# Mutating a helical minibinder against a bacterial mobilization protein

Target, a bacterial mobilization protein or one domain of it: MRRRAVRIQVWVNNDENARLQASAKKSGLSQEGYIRSLINGYVPKAMPPPDYFALMRELHAIGNNLNQLAAKAHATGHLDRTAFQQEADHLRRAVQQIQQAVTAPEPRTEPQGNPNVHPP

Starting binder, 72 residues: SSKEVIEKYKDELEEIKEKASSYSPKEKVKIIARLAKAFNELMKAIAKSGEPATKEELDMLMMFADLFKLLA

This is the structural model for those sequences.
């Protein structure tokens, strides 16, 4: 395993530090981990909110159910419209829930108070 | 009609399939909302006809199923 043996230092202003801390937090990374990702050519993405993962789980289940219903329809010649409509309703409700969470006011740059911010 | 709905969305669904691995979480939510709308339009058209589902309708429903699993 290669050790990290080289230290670098850089002076940043308060705005730069606030943006770095906010970006690392949004990505679920330490400040150092976020910087290392950038050096390696990767911009870490923000962690999705918890309701996003719930939507993805529902979407996967809906997709599996639709595959089974379509396969059955091909085999029997009969489309179970009620079952397909139930899956469509599930998807619509799941999307509405996450759209409500996403449309809540979101700070421009994650302006959660950082009590350690020191203006010059 | 279902044929009109299929023609309306066919090219867009193929584009989504090609780009599925590149969407951000925010983009995925918008795409899934769009797909939910298209899926409901198709289901309404199929229900309105009252006829057995056509091969084109079943193929499109399978395309939705595949896209939902791919985006998840």
């Amino acid at each position: 395993m290669r050790r990290r043996a080289v230290r670098i230092q850089v002076w940043v202003n308060n705005d730069e530090n606030a943006r770095l801390q906010a970006s690392a937090k949004k990505s679920g990374l330490s400040q150092e981990g976020y910087i290392r990702s950038l050096i390696n050519g990767y911009v870490p993405k923000a962690m999705p909110p918890p309701d996003y993962f719930a939507l993805m789980r529902e979407l996967h289940a809906i997709g599996n159910n639709l595959n089974q219903l379509a396969a059955k329809a091909h085999a029997t010649g009969h489309l179970d419209r009620t079952a397909f409509q139930q899956e469509a309703d599930h998807l619509r409700r799941a999307v509405q829930q996450i759209q409500q969470a996403v449309t809540a006011p979101e700070p421009r740059t994650e302006p959660q108070g950082n009590p350690n911010v020191h203006p010059p | 009609s279902s044929k009109e709905v299929i023609e309306k969305y066919k090219d867009e669904l193929e584009e989504i399939k090609e780009k599925a691995s590149s969407y951000s979480p925010k983009e995925k939510v918008k795409i899934i909302a769009r797909l939910a709308k298209a899926f409901n339009e198709l289901m309404k058209a199929i229900a309105k006809s009252g006829e057995p589902a056509t091969k084109e309708e079943l193929d499109m429903l399978m395309m939705f199923a595949d896209l939902f699993k791919l985006l998840a």

The site was a largely helical surface of the target, with hydrophobic residues such as Y52, M56, L59, L66, F84 and L91 bordered by polar ones such as N64, N67, R81 and R92. The binder met it mainly through its second and third helices and the loop between them.

All structures and changes in binding described here came from computation, not measurement. Each mutant was built on the best design so far, called the reference, and compared with it. Mutations always name binder residues.

## M43E

In the prediction, M43E appeared to boost binding. Methionine at this helix 2 position had touched only target F84, whereas glutamate also reached Q85 and A88. Binder F39 and I46 gained packing on F84, and I46 formed a backbone hydrogen bond to target R81. Glutamate has a short nonpolar stem and a charged tip, which plausibly suited the border between hydrophobic and polar surface. This mutant became the reference.

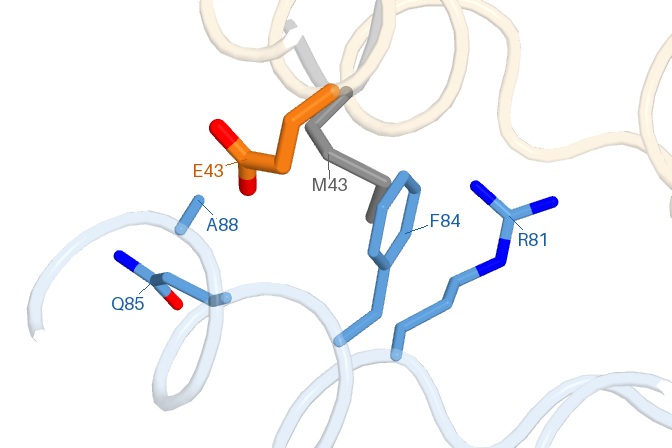
M43E near target R81, F84, Q85 and A88, with the old side chain gray, the new one orange and target residues blue. These views use one predicted model apiece and draw its polar contacts as dashes; a bond that most other predictions lack is treated as absent in the text.

## A36L and K69G

The predicted consequence of A36L with K69G was weakened binding. On helix 2, leucine extended the alanine's contact with target L91 to R92 and V95. On helix 3, glycine gave up the lysine's packing on target G63 and N64 and its hydrogen bond to N64, leaving a backbone hydrogen bond to H60. Those losses, or glycine's flexibility, may have outweighed the added packing. Neither mutation was kept.

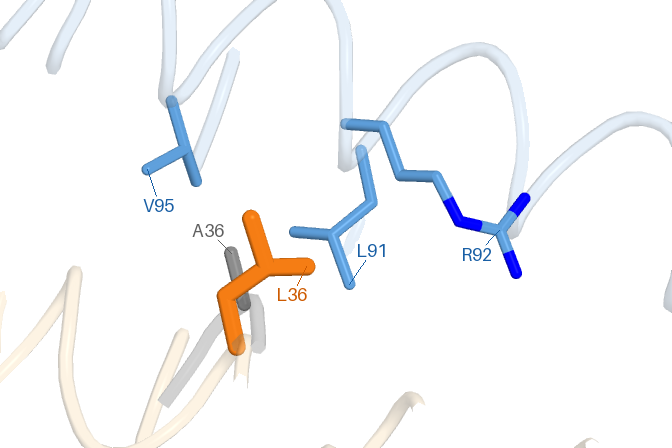
A36L beside target L91, R92 and V95.

## L71I and A72I

With L71I and A72I, modelled interaction with the target was strongly disfavoured. At the binder's C-terminus, I71 lost the leucine's faint contact with target M56 and L59, while I72 added M56 to the alanine's contacts with L59 and H60. Binder L61 lost target L66 and A70. Two adjacent β-branched residues may have strained the end of helix 3. The reference stood.

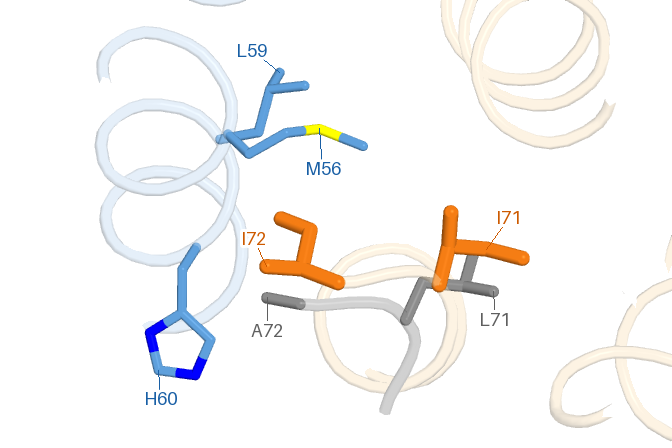
L71I and A72I near target M56, L59 and H60.

## E51S

E51S appeared neutral for predicted binding. This loop residue hydrogen-bonded to target R81 through its backbone, and serine did so just as glutamate had. The side chain's charge therefore seemed dispensable. The reference kept E51.

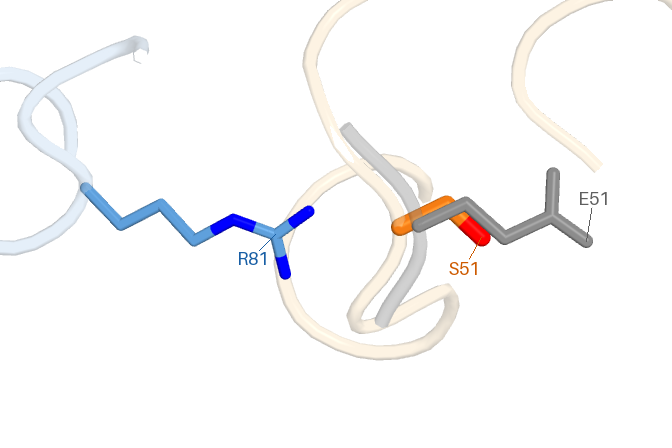
E51S beside target R81.

## A53E and F68W

Combining A53E and F68W weakened predicted binding. In the loop, E53 kept the alanine's packing on target L79 and added a hydrogen bond to its backbone and a salt bridge to R81. On helix 3, tryptophan retained the phenylalanine's contacts with target L59, G63 and L91 but lost I62 and L66. The larger ring may have fitted this hydrophobic patch poorly enough to cancel the polar gains. The pair was discarded.

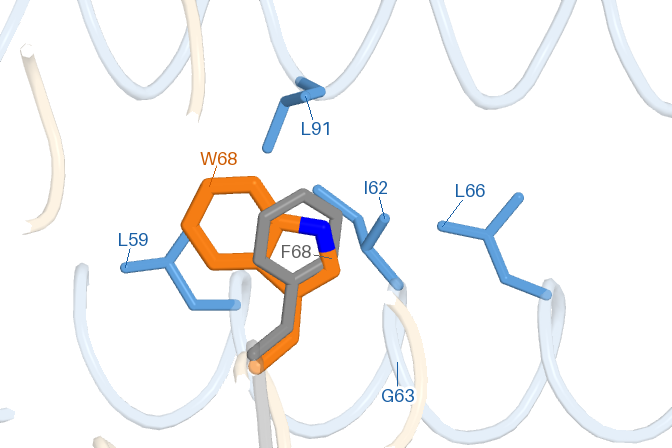
F68W among target L59, I62, G63, L66 and L91.

## A33G and L71Q

In the A33G and L71Q mutant, binding was computed to be disfavoured. Before and after, position 33 on helix 2 only grazed target V95 and Q99, and position 71 only grazed M56 and L59. Elsewhere, binder L61 lost target L66 and A70, and binder P25 lost P48. The mutated residues' own contacts did not explain the result, though glycine can loosen a helix. Neither change was retained.

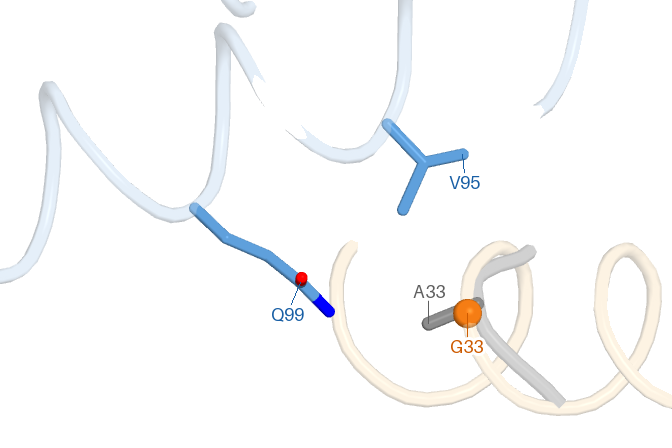
A33G near target V95 and Q99.

## K69L

By computation, K69L left binding about the same. Lysine had packed on target G63 and N64 and hydrogen-bonded to N64, whereas leucine packed on H60 and G63. The hydrogen bond thus seemed replaceable by nonpolar contact. K69 stayed in the reference.

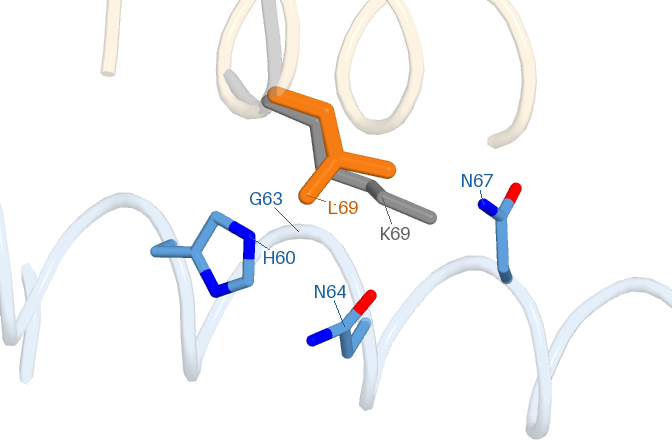
K69L near target H60, G63, N64 and N67.

## K69W and L71M

The modelled consequence of K69W with L71M was weaker binding. Tryptophan kept the lysine's partners, including the hydrogen bond to target N64, and added H60 and N67. M71, like leucine, scarcely reached target M56 and L59, while binder L61 traded target A70 for L79. The contacts offered no clear cause, but every mutant that replaced L71 had fared worse, always alongside a second mutation. The reference was unchanged.

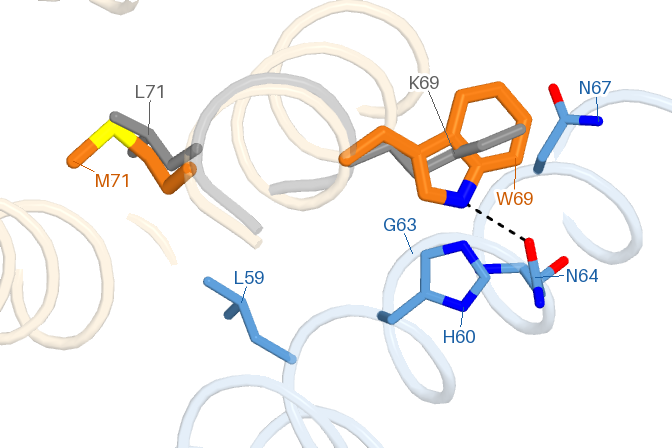
K69W and L71M near target L59, H60, G63, N64 and N67, with the old binder laid onto the new pose.

## A36I and D59S

With A36I and D59S, predicted interaction was disfavoured. Isoleucine added target V95 to the alanine's contact with L91, while serine on helix 3 lost the aspartate's light contact with H74. Binder I32 lost target L55, and binder L61 lost L66. A β-branched residue may have sat awkwardly in helix 2, though the serine could also have been responsible. Both were dropped.

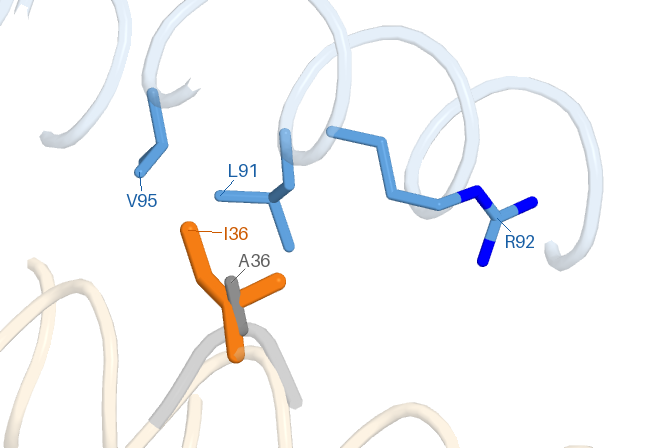
A36I beside target L91, R92 and V95.

## A72S

In the model, A72S appeared neutral for binding. The terminal serine kept the alanine's packing on target L59 and H60, reached M56 and hydrogen-bonded to H60. An exposed hydrogen bond competes with water, which may explain why it brought no clear gain. The reference kept alanine.

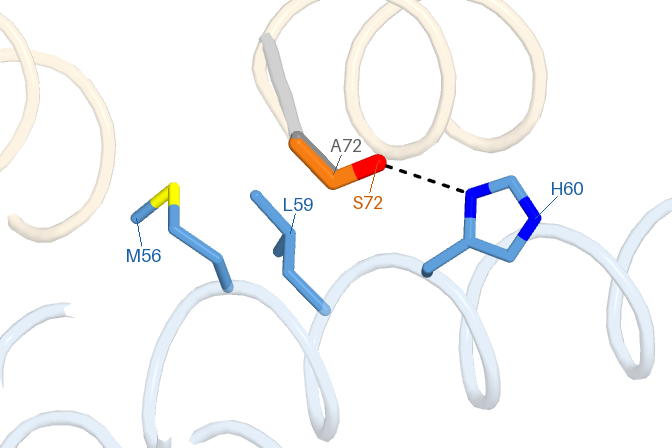
A72S beside target M56, L59 and H60.

## I32V and N40H

Together, I32V and N40H preserved predicted binding. On helix 2, the shorter valine held target L55 and L59 but lost M56. H40 made no lasting contact, where asparagine had only brushed target R92. These modest losses seemed tolerable, but the pair was not adopted.

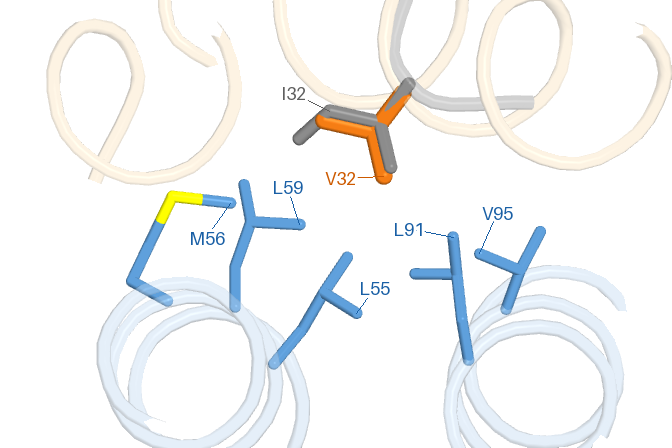
I32V among target L55, M56, L59, L91 and V95.

## K19E and P25F

In the K19E and P25F mutant, computed interaction was favoured. Near the start of helix 2, proline had packed on target P48 and Y52, and phenylalanine added A46, M47 and V102. Binder V29 gained target Q99 and V102, although some contacts further along the helix were lost. Position 19, on helix 1, stayed clear of the target. The broader hydrophobic packing was an appealing explanation, but an indirect effect of the charge reversal could not be excluded. Both mutations entered the reference.

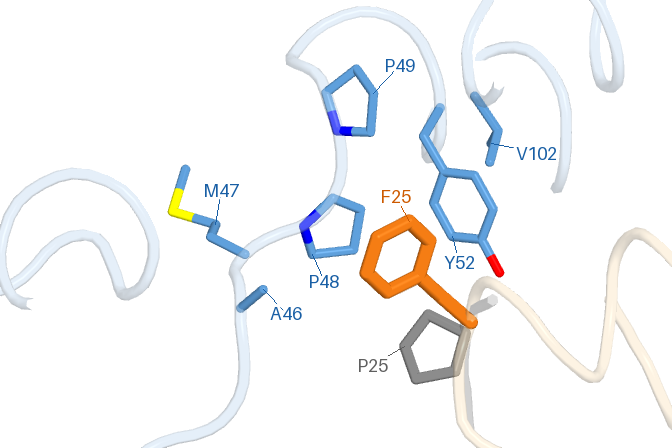
P25F among target A46, M47, P48, P49, Y52 and V102.

## I32M and L61F

According to the prediction, I32M with L61F compromised binding. Methionine kept the isoleucine's contacts with target M56 and L59 but lost V95. On helix 3, phenylalanine added target L66 and L69 to the leucine's A70 and F84, while neighbouring binder M62 lost A71. The ring may have crowded the interface, or the flexible methionine may have packed less well. The mutant was set aside.

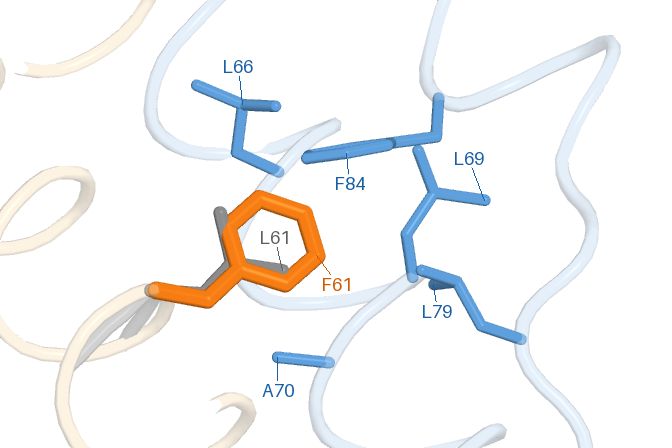
L61F among target L66, L69, A70, L79 and F84.

## I46L and M62D

The expected consequence of I46L with M62D was preserved binding. On helix 2, leucine kept the isoleucine's packing on target F84 and its backbone hydrogen bond to R81. On helix 3, aspartate replaced the methionine's packing on target N67, A70 and A71 with a hydrogen bond to N67, and binder K69 gained one too. Polar gains may have balanced lost packing. The reference stood.

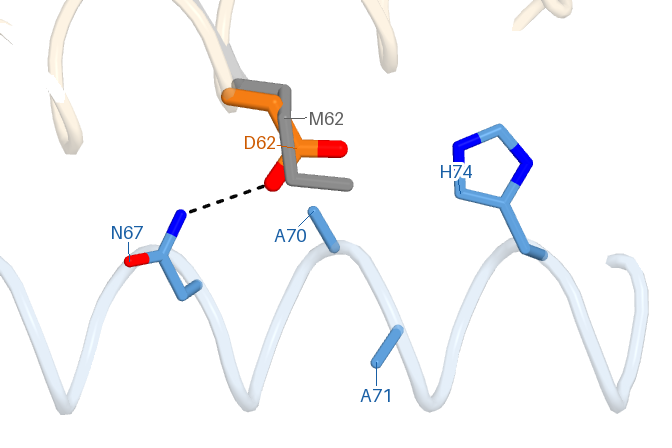
M62D near target N67, A70, A71 and H74.

## F25I

Under F25I, predicted interaction was essentially unaffected. Isoleucine held target P48 and Y52 but gave up A46, M47 and V102. The ring's extra reach therefore seemed unnecessary, which cautioned against crediting those contacts for the earlier gain. F25 was retained.

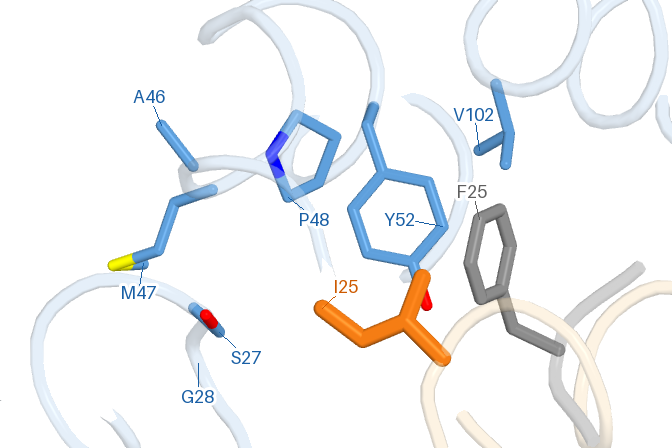
F25I with target S27, G28, A46, M47, P48, Y52 and V102.

## A36L and A65G

In the calculation, A36L with A65G appeared to boost binding. In this reference, A36 had touched only target V95, whereas leucine packed on L91, R92 and V95. On helix 3, glycine reduced the alanine's packing on target G63, L66 and N67 to a light touch, while binder F68 gained L66.

Leucine may have filled spare room while glycine let helix 3 settle differently. A36L had also been part of an unfavourable pair, with another partner and an earlier reference, so neither mutation could take the credit alone. Both were carried forward.

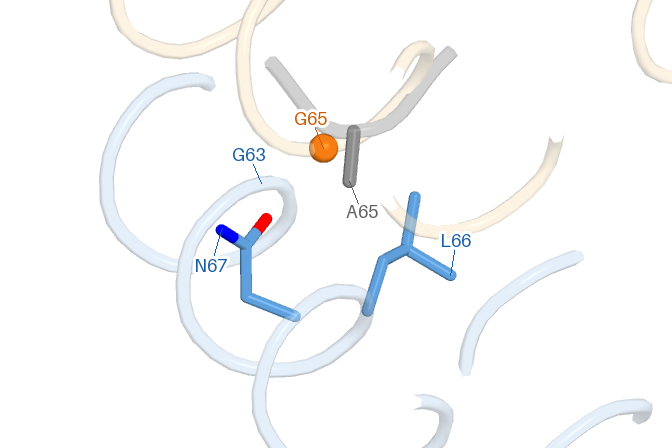
A65G near target G63, L66 and N67.

## F25P and L58F

The computed result of F25P with L58F was little change in binding. Proline lost the phenylalanine's broad packing and only brushed target Y52. On helix 3, F58 added target G77 to the leucine's A73 and H74. Either the changes offset each other or the ring at position 25 mattered less than its contacts suggested. Neither was adopted.

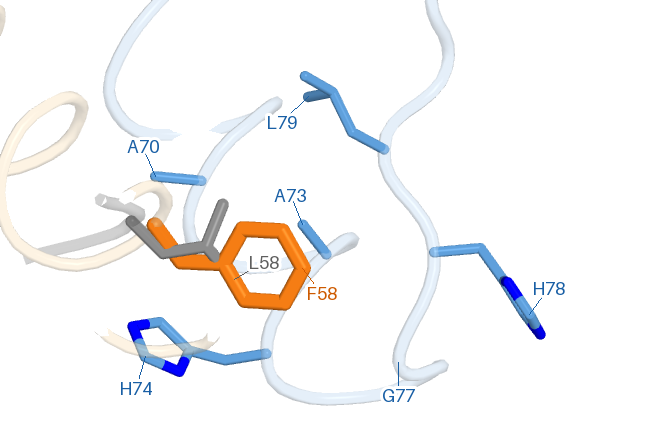
L58F near target A70, A73, H74, G77, H78 and L79.

## D66H

With D66H, modelled interaction was about the same. Aspartate on helix 3 had hydrogen-bonded to target N67, and histidine kept a link to it through a backbone hydrogen bond. A negative charge did not seem necessary here. The reference kept D66.

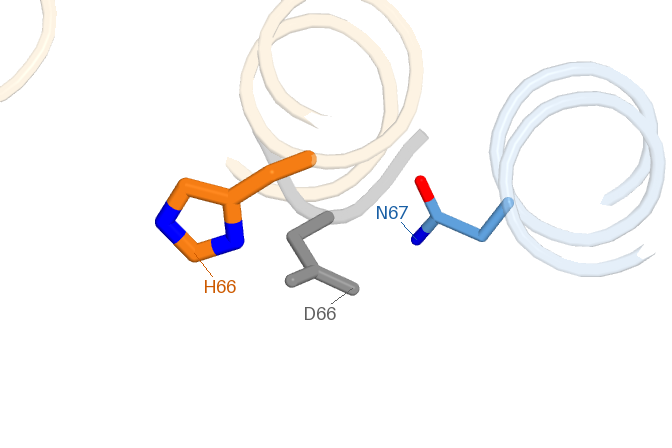
D66H beside target N67.

## L58M

L58M appeared neutral in the binding prediction. Methionine packed on target A73 and H74 as leucine had, and binder E43 regained target A88. This edge of the site seemed to accept several hydrophobic shapes. The reference kept L58.

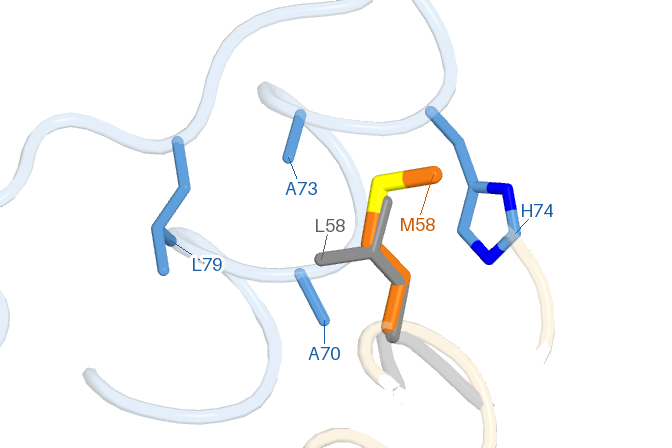
L58M near target A70, A73, H74 and L79.

## The final design

The best design overall was the mutant that introduced A36L and A65G, which also carried M43E, K19E and P25F. It was predicted to bind far better than the starting binder, with a confidently modelled interface.

Final sequence: SSKEVIEKYKDELEEIKEEASSYSFKEKVKIIARLLKAFNELEKAIAKSGEPATKEELDMLMMFGDLFKLLA

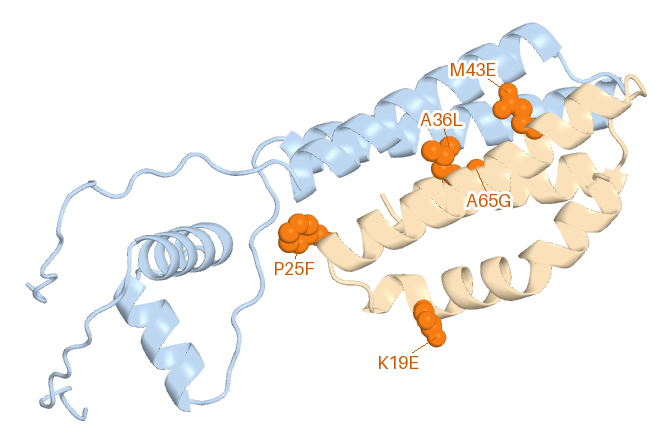
The final complex, with the target pale blue, the binder pale orange and side chains that differ from the start shown as orange spheres.

## What the predictions favoured at this site

The predictions favoured a continuous hydrophobic face with polar residues at its margins. On helix 2, binder V29, I32, L36 and F39 covered a stretch including target M56, L59, F84, L91, V95 and V102. On helix 3, binder L61 met target L66, A70 and F84, and F68 met L59, L66 and L91. Leucine at binder position 36 was favoured in combination with glycine at 65.

Among the polar positions, glutamate at 43 was the only mutation shown to help by itself, and in the final model it packed on target F84 and formed a salt bridge to R92. Binder positions 46 and 51 held target R81 through their backbones and tolerated the substitutions tried. Binder N40, D59, D66 and K69 hydrogen-bonded to target R92, H74, N67 and N64, respectively, although 40, 66 and 69 each accepted a replacement. Positions 25 and 58 accommodated several hydrophobic side chains, and position 72 accepted alanine or serine.

The predictions argued against larger rings at binder positions 61 and 68, glycine or tryptophan at 69, and replacing L71, above all with isoleucines at both 71 and 72. Each warning came from paired mutations and so remained tentative. Added contacts alone were a poor guide, and the favoured designs extended the packing while keeping L61, F68 and L71 in place.